Researcher: The target is phosphoribosyl-ATP pyrophosphatase: MKTFEDLFAELSAKAARRPEGSKTVAELDAGVHGIGKKVVEEAAEVWMACEYESDAEAAEEISQLLYHVQVMMIAKGMSLEDVYTHL

The starting nanobody, numbered sequentially along its chain, is: QVQLVESGGALVQPGGSLRLSCAASGFTIRNSIMRWYRQAPGKEREWVAGIFVKLGVTSYEDSVEGRFTISRDDARNTVYLQMNSLKPEDTAVYYCAATLLSAPPMSVLYWGQGTQVTVSS

Backbone model:
């Protein structure tokens, strides 16, 4: 089972490697503005799924939001610790 | 004025070892993704290894994993590539490259001039 920490390590490695065809690399290259649009879009999907869809669909949307939040963290050079100290 | 200066390239025999250095100036490597590429004569440049310095995350091309190690020295603002068990197919010009996190976009890479590694008997 992939944890939030496991995902962060995976995405950070993709940023370092830049594998051809990577959607993560493409999103990183789009920059903070492009990543921010994805975060906002996915936050809305989380809200709608929690209002109108199954728990499984809501969990999927939440996982997508967490993915895009991590892409933003990587684009900004933020570590997990940088964020965790504010929890 | 971002600069990357590679050094340490040499002629070595198969099975030998070599350590390449990449000294960075004009930015702090801690706020960067540092990479090694190589280009053999007549071939396209290929990615070899990378390190997201602040996060300590390393990644390697399949053919070098287990033989090469990327590392850094933050105090000297320098990245290294330790190359062990060298093979003739490792012969190439090795380039250091950087993405600066403080000066997006991340698609922009800064390049060194390269250092020659030759593996032959």

Modeller: All structures and binding effects here are predictions rather than measurements, and they may be mistaken.

Researcher: The first mutant combines R35L and V57T. Binder Arg35, in CDR1, hydrogen-bonds to the backbone of target Ala15 and Ala16 and lies against the like-charged Arg18. Binder Val57, in CDR2, touches target Ser12 and Ala13. Does the pair cost us any binding?

Modeller: Yes, binding is predicted to drop, and no reliable pose emerges. Leucine cannot make arginine's hydrogen bonds, which may matter, but either mutation could be responsible.

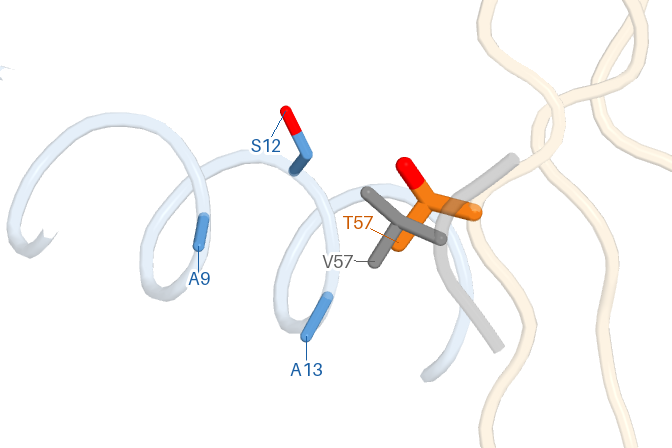
V57T near target Ala9, Ser12 and Ala13, with the old side chain gray, the new one orange and target residues blue. Throughout, dashed lines are the polar contacts of just the one model drawn; the discussion ignores those that don't recur across predictions.

Researcher: Binder Met106, in CDR3, rests on target Leu28. Does M106K weaken the interaction?

Modeller: Yes, the modelled interaction weakens, and the binder's placement becomes uncertain. A charged amine is probably a poor neighbour for leucine.

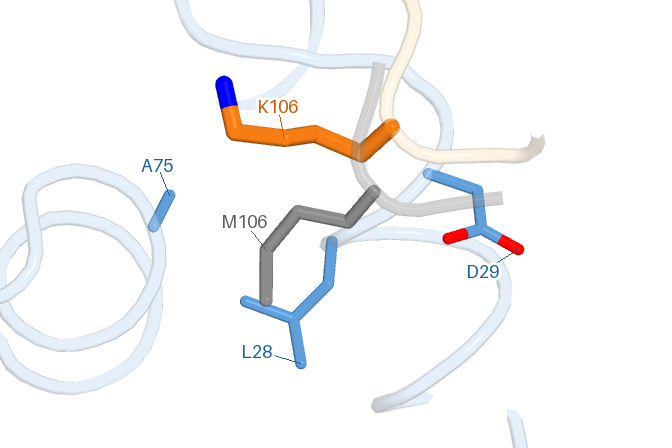
M106K beside target Leu28, Asp29 and Ala75.

Researcher: Binder Ser59, in CDR2, grazes target Ala13 and Arg17. Binder Ser107, in CDR3, contacts target Asp29 and hydrogen-bonds to it through its own backbone. Would S59T with S107G bind more weakly than the parent sequence, or more strongly?

Modeller: Probably neither; the predictions are roughly equal, so the parent sequence stays. Thr59 settles against target Ala13, while Gly107 keeps only the backbone bond, which needs no side chain.

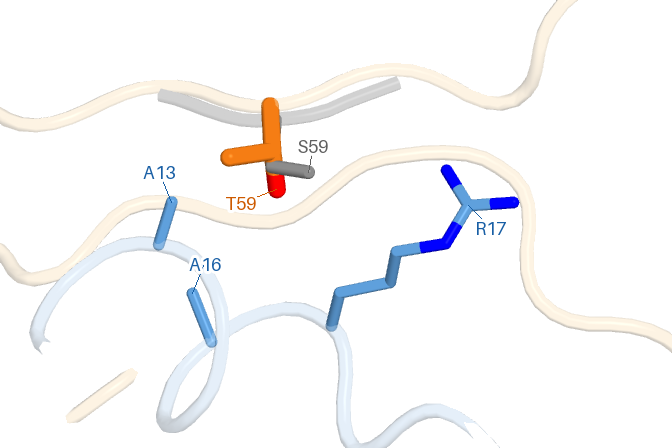
S59T with target Ala13, Ala16 and Arg17.

Researcher: Binder Phe52, in CDR2, sits against target Ala15, Ile74 and Gly77. True or false: F52D binds less tightly than the parent sequence.

Modeller: True, it is predicted to bind less tightly, without a dependable pose. Burying a carboxylate on this largely nonpolar patch would likely strip away its water with little compensation.

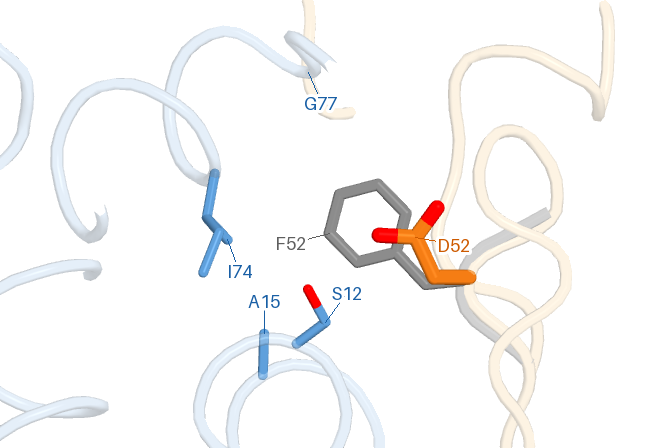
F52D laid onto the earlier design's pose, near target Ser12, Ala15, Ile74 and Gly77.

Researcher: Binder Ile33, in CDR1, touches target Ala15 and Ala16, beside the patch under binder Phe52. Would switching to I33R with F52E improve our hit?

Modeller: No, it is a predicted setback, with no clear binding arrangement. Both mutations put charge where hydrocarbon met the target, a plausible cause, though their effects cannot be separated.

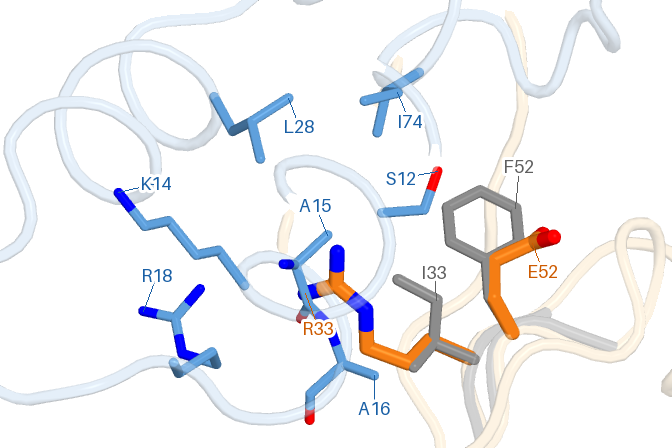
I33R and F52E laid onto the earlier design's pose, near target Ala15, Ala16, Arg18 and Ile74.

Researcher: With S107D replacing the binder serine that touches target Asp29, would the binder hold on more firmly?

Modeller: No, less firmly, according to the prediction. The new contacts are uncertain, but repulsion between neighbouring aspartates is a reasonable explanation.

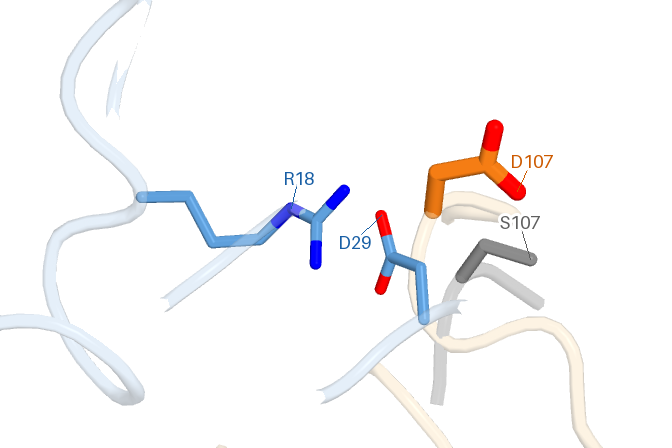
S107D beside target Arg18 and Asp29.

Researcher: Does M106N, at the binder methionine resting on target Leu28, cost us anything?

Modeller: Yes, computed binding falls, and the pose is unresolved. Asparagine is neutral yet loses ground as lysine does, suggesting that this position needs nonpolar character.

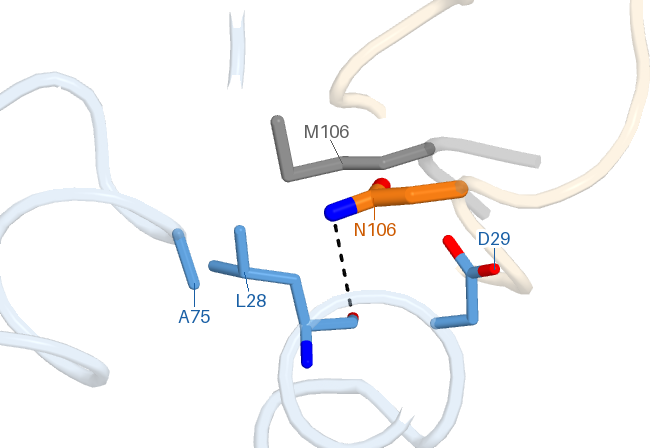
M106N with target Leu28, Asp29 and Ala75.

Researcher: V57T changes the binder valine on target Ser12 and Ala13, and S107D changes the serine on target Asp29. Together, do they weaken the interaction?

Modeller: Yes, it is expected to weaken, and no trustworthy pose appears. S107D is unfavourable alone and may account for this, so we learn little about V57T.

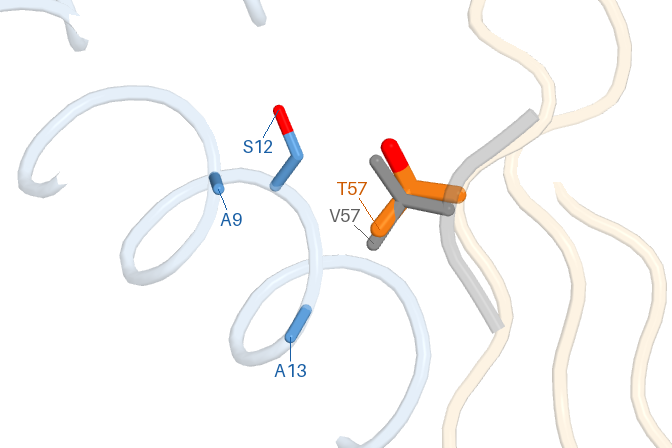
V57T near target Ala9, Ser12 and Ala13.

Researcher: I33V trims the binder isoleucine touching target Ala15 and Ala16. Would it bind more weakly or more strongly?

Modeller: More weakly, the prediction suggests, with no settled placement. Valine is only one carbon smaller, so this parent sequence may need isoleucine's reach to meet those small alanines.

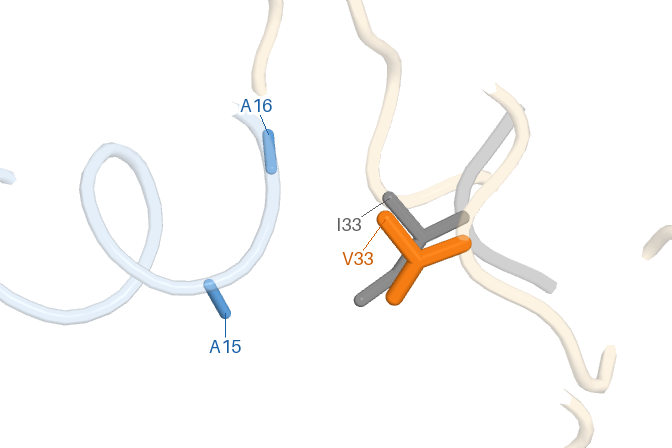
I33V beside target Ala15 and Ala16.

Researcher: Binder Pro105, in CDR3, only brushes target Asp29. True or false: P105N binds less tightly.

Modeller: False; it is predicted to bind more tightly and becomes the parent sequence. Asn105 now lies against target Asp29. Binder Met106 gains a backbone-to-backbone hydrogen bond with target Leu28, and binder Leu109 meets target Arg18, although binder Lys54 loses its salt bridge to target Asp82. Removing proline's ring probably lets the loop fit more closely.

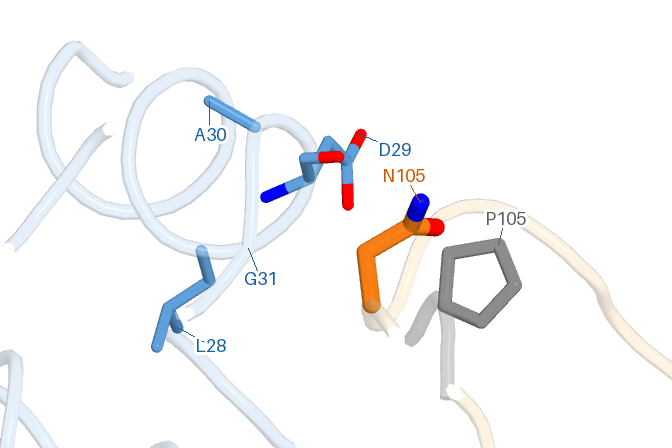
P105N with target Leu28, Asp29, Ala30 and Gly31.

Researcher: Consider R35S, S59W, L101Q and N105R together. Binder Arg35 bonds to the backbone of target Ala15 and Ala16, and binder Ser59 skims target Ala13, Ala16 and Arg17. In CDR3, Leu101 grazes target Ala75 and Gly77, and Asn105 touches target Asp29. Would this mutant improve our hit?

Modeller: No, it is a large predicted setback, lacking a credible pose. Lost arginine hydrogen bonds or crowding by tryptophan could contribute, but no single mutation can be blamed.

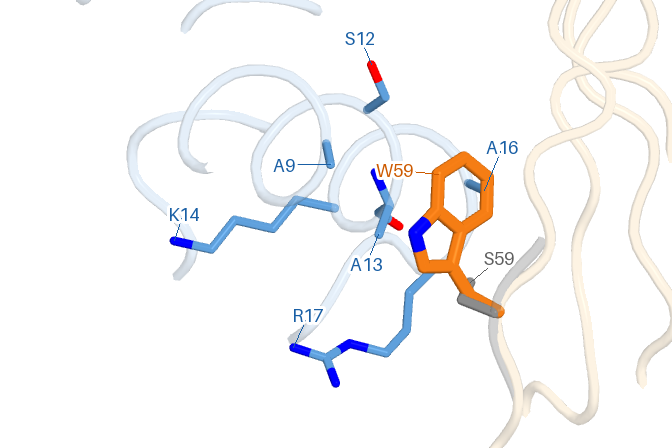
S59W laid onto the earlier design's pose, near target Ser12, Ala13, Ala16 and Arg17.

Researcher: Binder Met106 now touches target Leu28 and Ala75, and its backbone bonds to target Arg18 and Leu28. With M106L, would the binder hold on more firmly?

Modeller: No, the modelled hold is less firm. Leu106 keeps the Arg18 bond and still touches Leu28, but loses the Leu28 backbone bond and the Ala75 contact. Given the lysine and asparagine results too, the site seems to prefer a chain that is both nonpolar and unbranched.

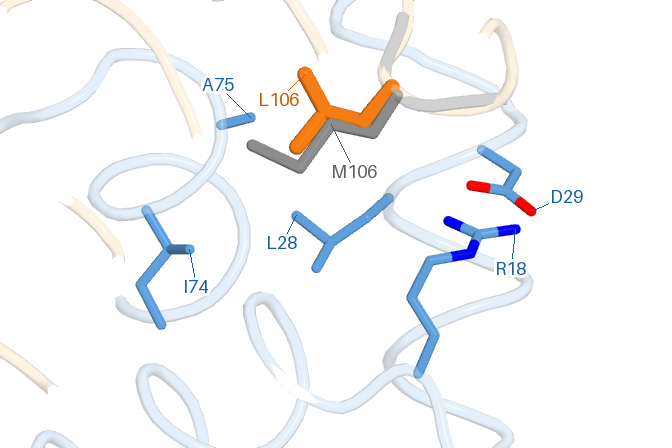
M106L among target Arg18, Leu28, Asp29 and Ala75.

Researcher: Now take R35S, I51L, S59I and S107R. Binder Arg35 bonds to target Ala15 and Ala16, and binder Ser107 to target Asp29. In CDR2, Ile51 and Ser59 lightly brush the target helix around Ala16. Does this set cost us binding?

Modeller: Yes, the predicted loss is large, and the contacts cannot be placed reliably. Both severe losses so far include R35S, which casts suspicion on it without isolating it.

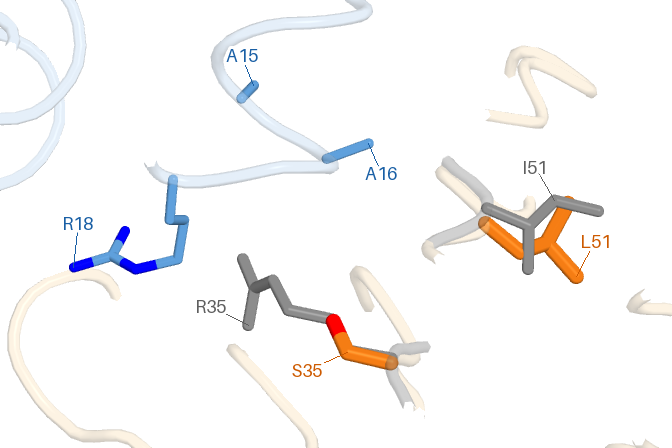
R35S and I51L near target Ala15, Ala16 and Arg18.

Researcher: F52I replaces the binder's aromatic ring against target Ala15, Ile74 and Gly77. Does it weaken the interaction?

Modeller: No, the computed interaction tightens greatly, and this becomes the parent sequence. Ile52 touches target Ser12 instead. In CDR3, Ser102 and Met106 gain backbone-to-backbone bonds with target Ala75 and Asp29 respectively, and Met106 also leans on Asp29. Binder Ile33 loses contact with target Ala16, Asn105 leaves target Asp29, and Met106 loses its bond to target Arg18. A smaller side chain that remains nonpolar may let the binder reseat with CDR3 better placed.

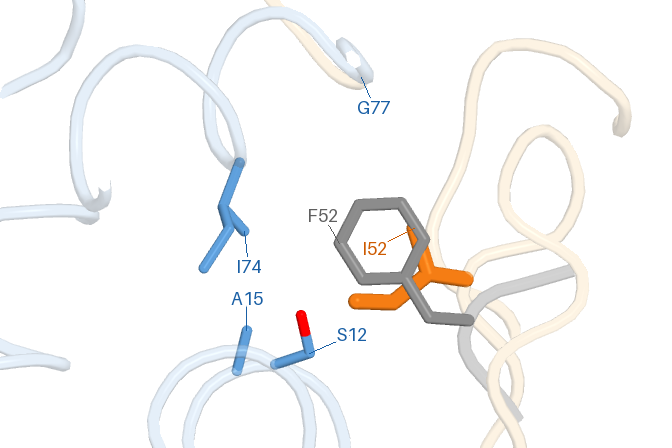
F52I with target Ser12, Ala15, Ile74 and Gly77.

Researcher: Binder Ser102 has that backbone bond to target Ala75, while binder Ser107 now simply touches target Asp29. Would S102A with S107G bind more weakly or more strongly?

Modeller: More strongly, by the prediction, so both carry forward. Ala102 keeps its bond, and Gly107 forms a backbone hydrogen bond to Asp29. Glycine's flexibility may help, but neither mutation is tested alone, and S107G paired with S59T makes little difference in the starting design.

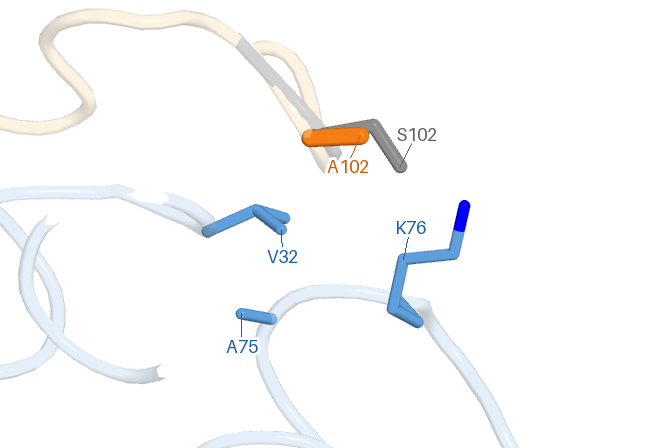
S102A near target Val32, Ala75 and Lys76.

Researcher: Binder Arg35 still bonds to the backbone of target Ala15 and Ala16, close to the target's positive Arg18. True or false: R35Q binds less tightly.

Modeller: True, it is predicted to bind far less tightly. Gln35 keeps the Ala16 bond and Arg18 contact but loses the Ala15 bond. Framework Trp47 loses its bond and contact with target Ala16, and binder Leu109 leaves target Arg18. New contacts from binder Ile52 to target Ala16 and binder Met106 to target Leu28 do not compensate. Arginine's reach and multiple hydrogen-bond donors apparently outweigh any repulsion.

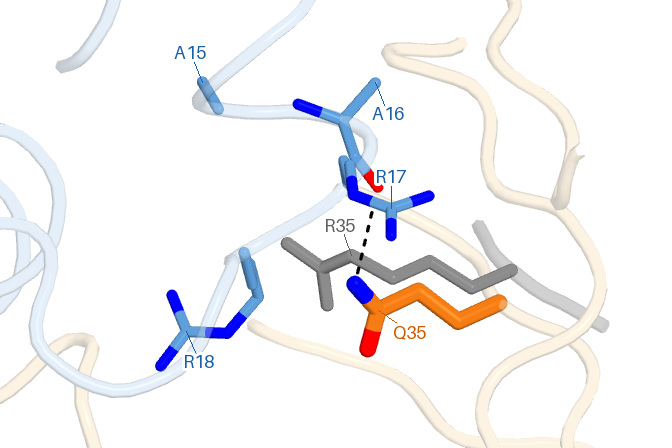
R35Q beside target Ala15, Ala16, Arg17 and Arg18.

Researcher: Binder Val57 now rests on target Ser12. Would V57T alone improve our hit?

Modeller: No, it is predicted to be a lateral change, and the parent sequence stays. Thr57 keeps the same contact, probably because threonine and valine are so similar in shape.

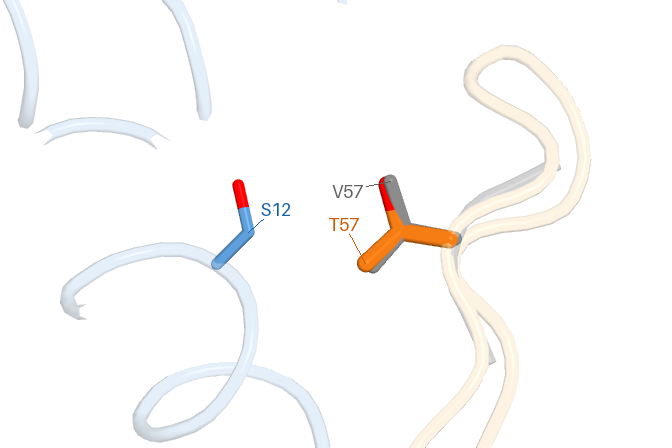
V57T next to target Ser12.

Researcher: Suppose V57T, at that contact with target Ser12, comes with I29V and S32A in CDR1 and T58I in CDR2, three positions without steady target contact. Would the binder hold on more firmly?

Modeller: Yes, more firmly in the prediction, and all four carry forward. Thr57 still touches Ser12, and the other three still make no steady contact. Binder Ile52 shifts from target Ser12 to Ala16, and binder Leu55 trades target Ser79 for Ile74. Binder Leu101 gains target Gly77, while binder Ile33 loses target Ala15. The mutated residues' own contacts do not explain the gain; an indirect loop adjustment is possible.

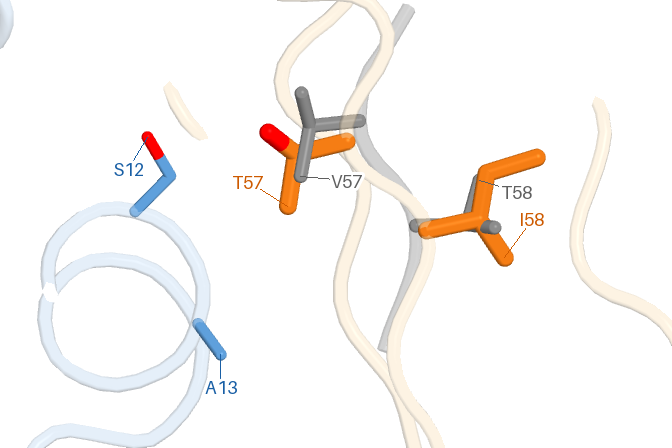
V57T and T58I near target Ser12 and Ala13.

Researcher: Which design comes out best overall?

Modeller: That one, carrying I29V, S32A, F52I, V57T, T58I, S102A, P105N and S107G. It is predicted to bind far better than the start, with a confidently modelled interface: QVQLVESGGALVQPGGSLRLSCAASGFTVRNAIMRWYRQAPGKEREWVAGIIVKLGTISYEDSVEGRFTISRDDARNTVYLQMNSLKPEDTAVYYCAATLLAAPNMGVLYWGQGTQVTVSS

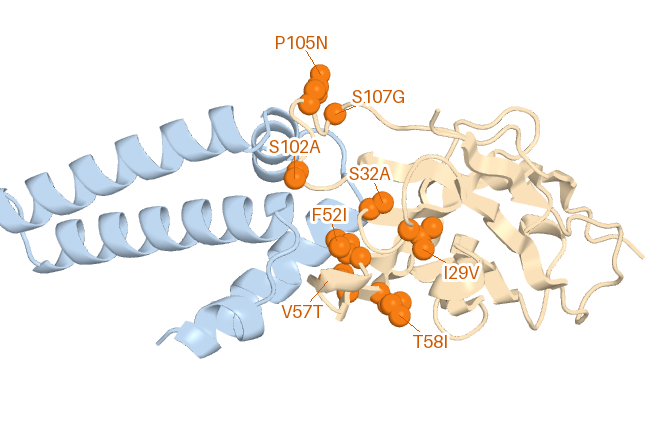
The whole final complex, with the target pale blue, the binder pale orange and side chains that differ from the start as orange spheres.

Researcher: What does this target want from a binder?

Modeller: The predictions favour hydrogen bonds to its backbone, surrounded by nonpolar packing. Binder Arg35 bonds to target Ala15 and Ala16, supported by Trp47 on target Ala16 and Arg17 and by Leu109 on target Arg18. In CDR2, they favour a compact hydrophobic isoleucine at 52, with Leu55 covering target Phe8, Ile74, Gly77 and Met78, and either valine or threonine at 57.

In CDR3, binder positions 102 and 106 pair with the backbone of target Ala75 and Asp29. The predictions favour methionine at 106, asparagine over proline at 105, and the small Ala102 and Gly107 together. They argue against replacing Arg35, putting an acid at 52 or 107, using lysine, asparagine or leucine at 106, and, at least in the starting design, shortening Ile33.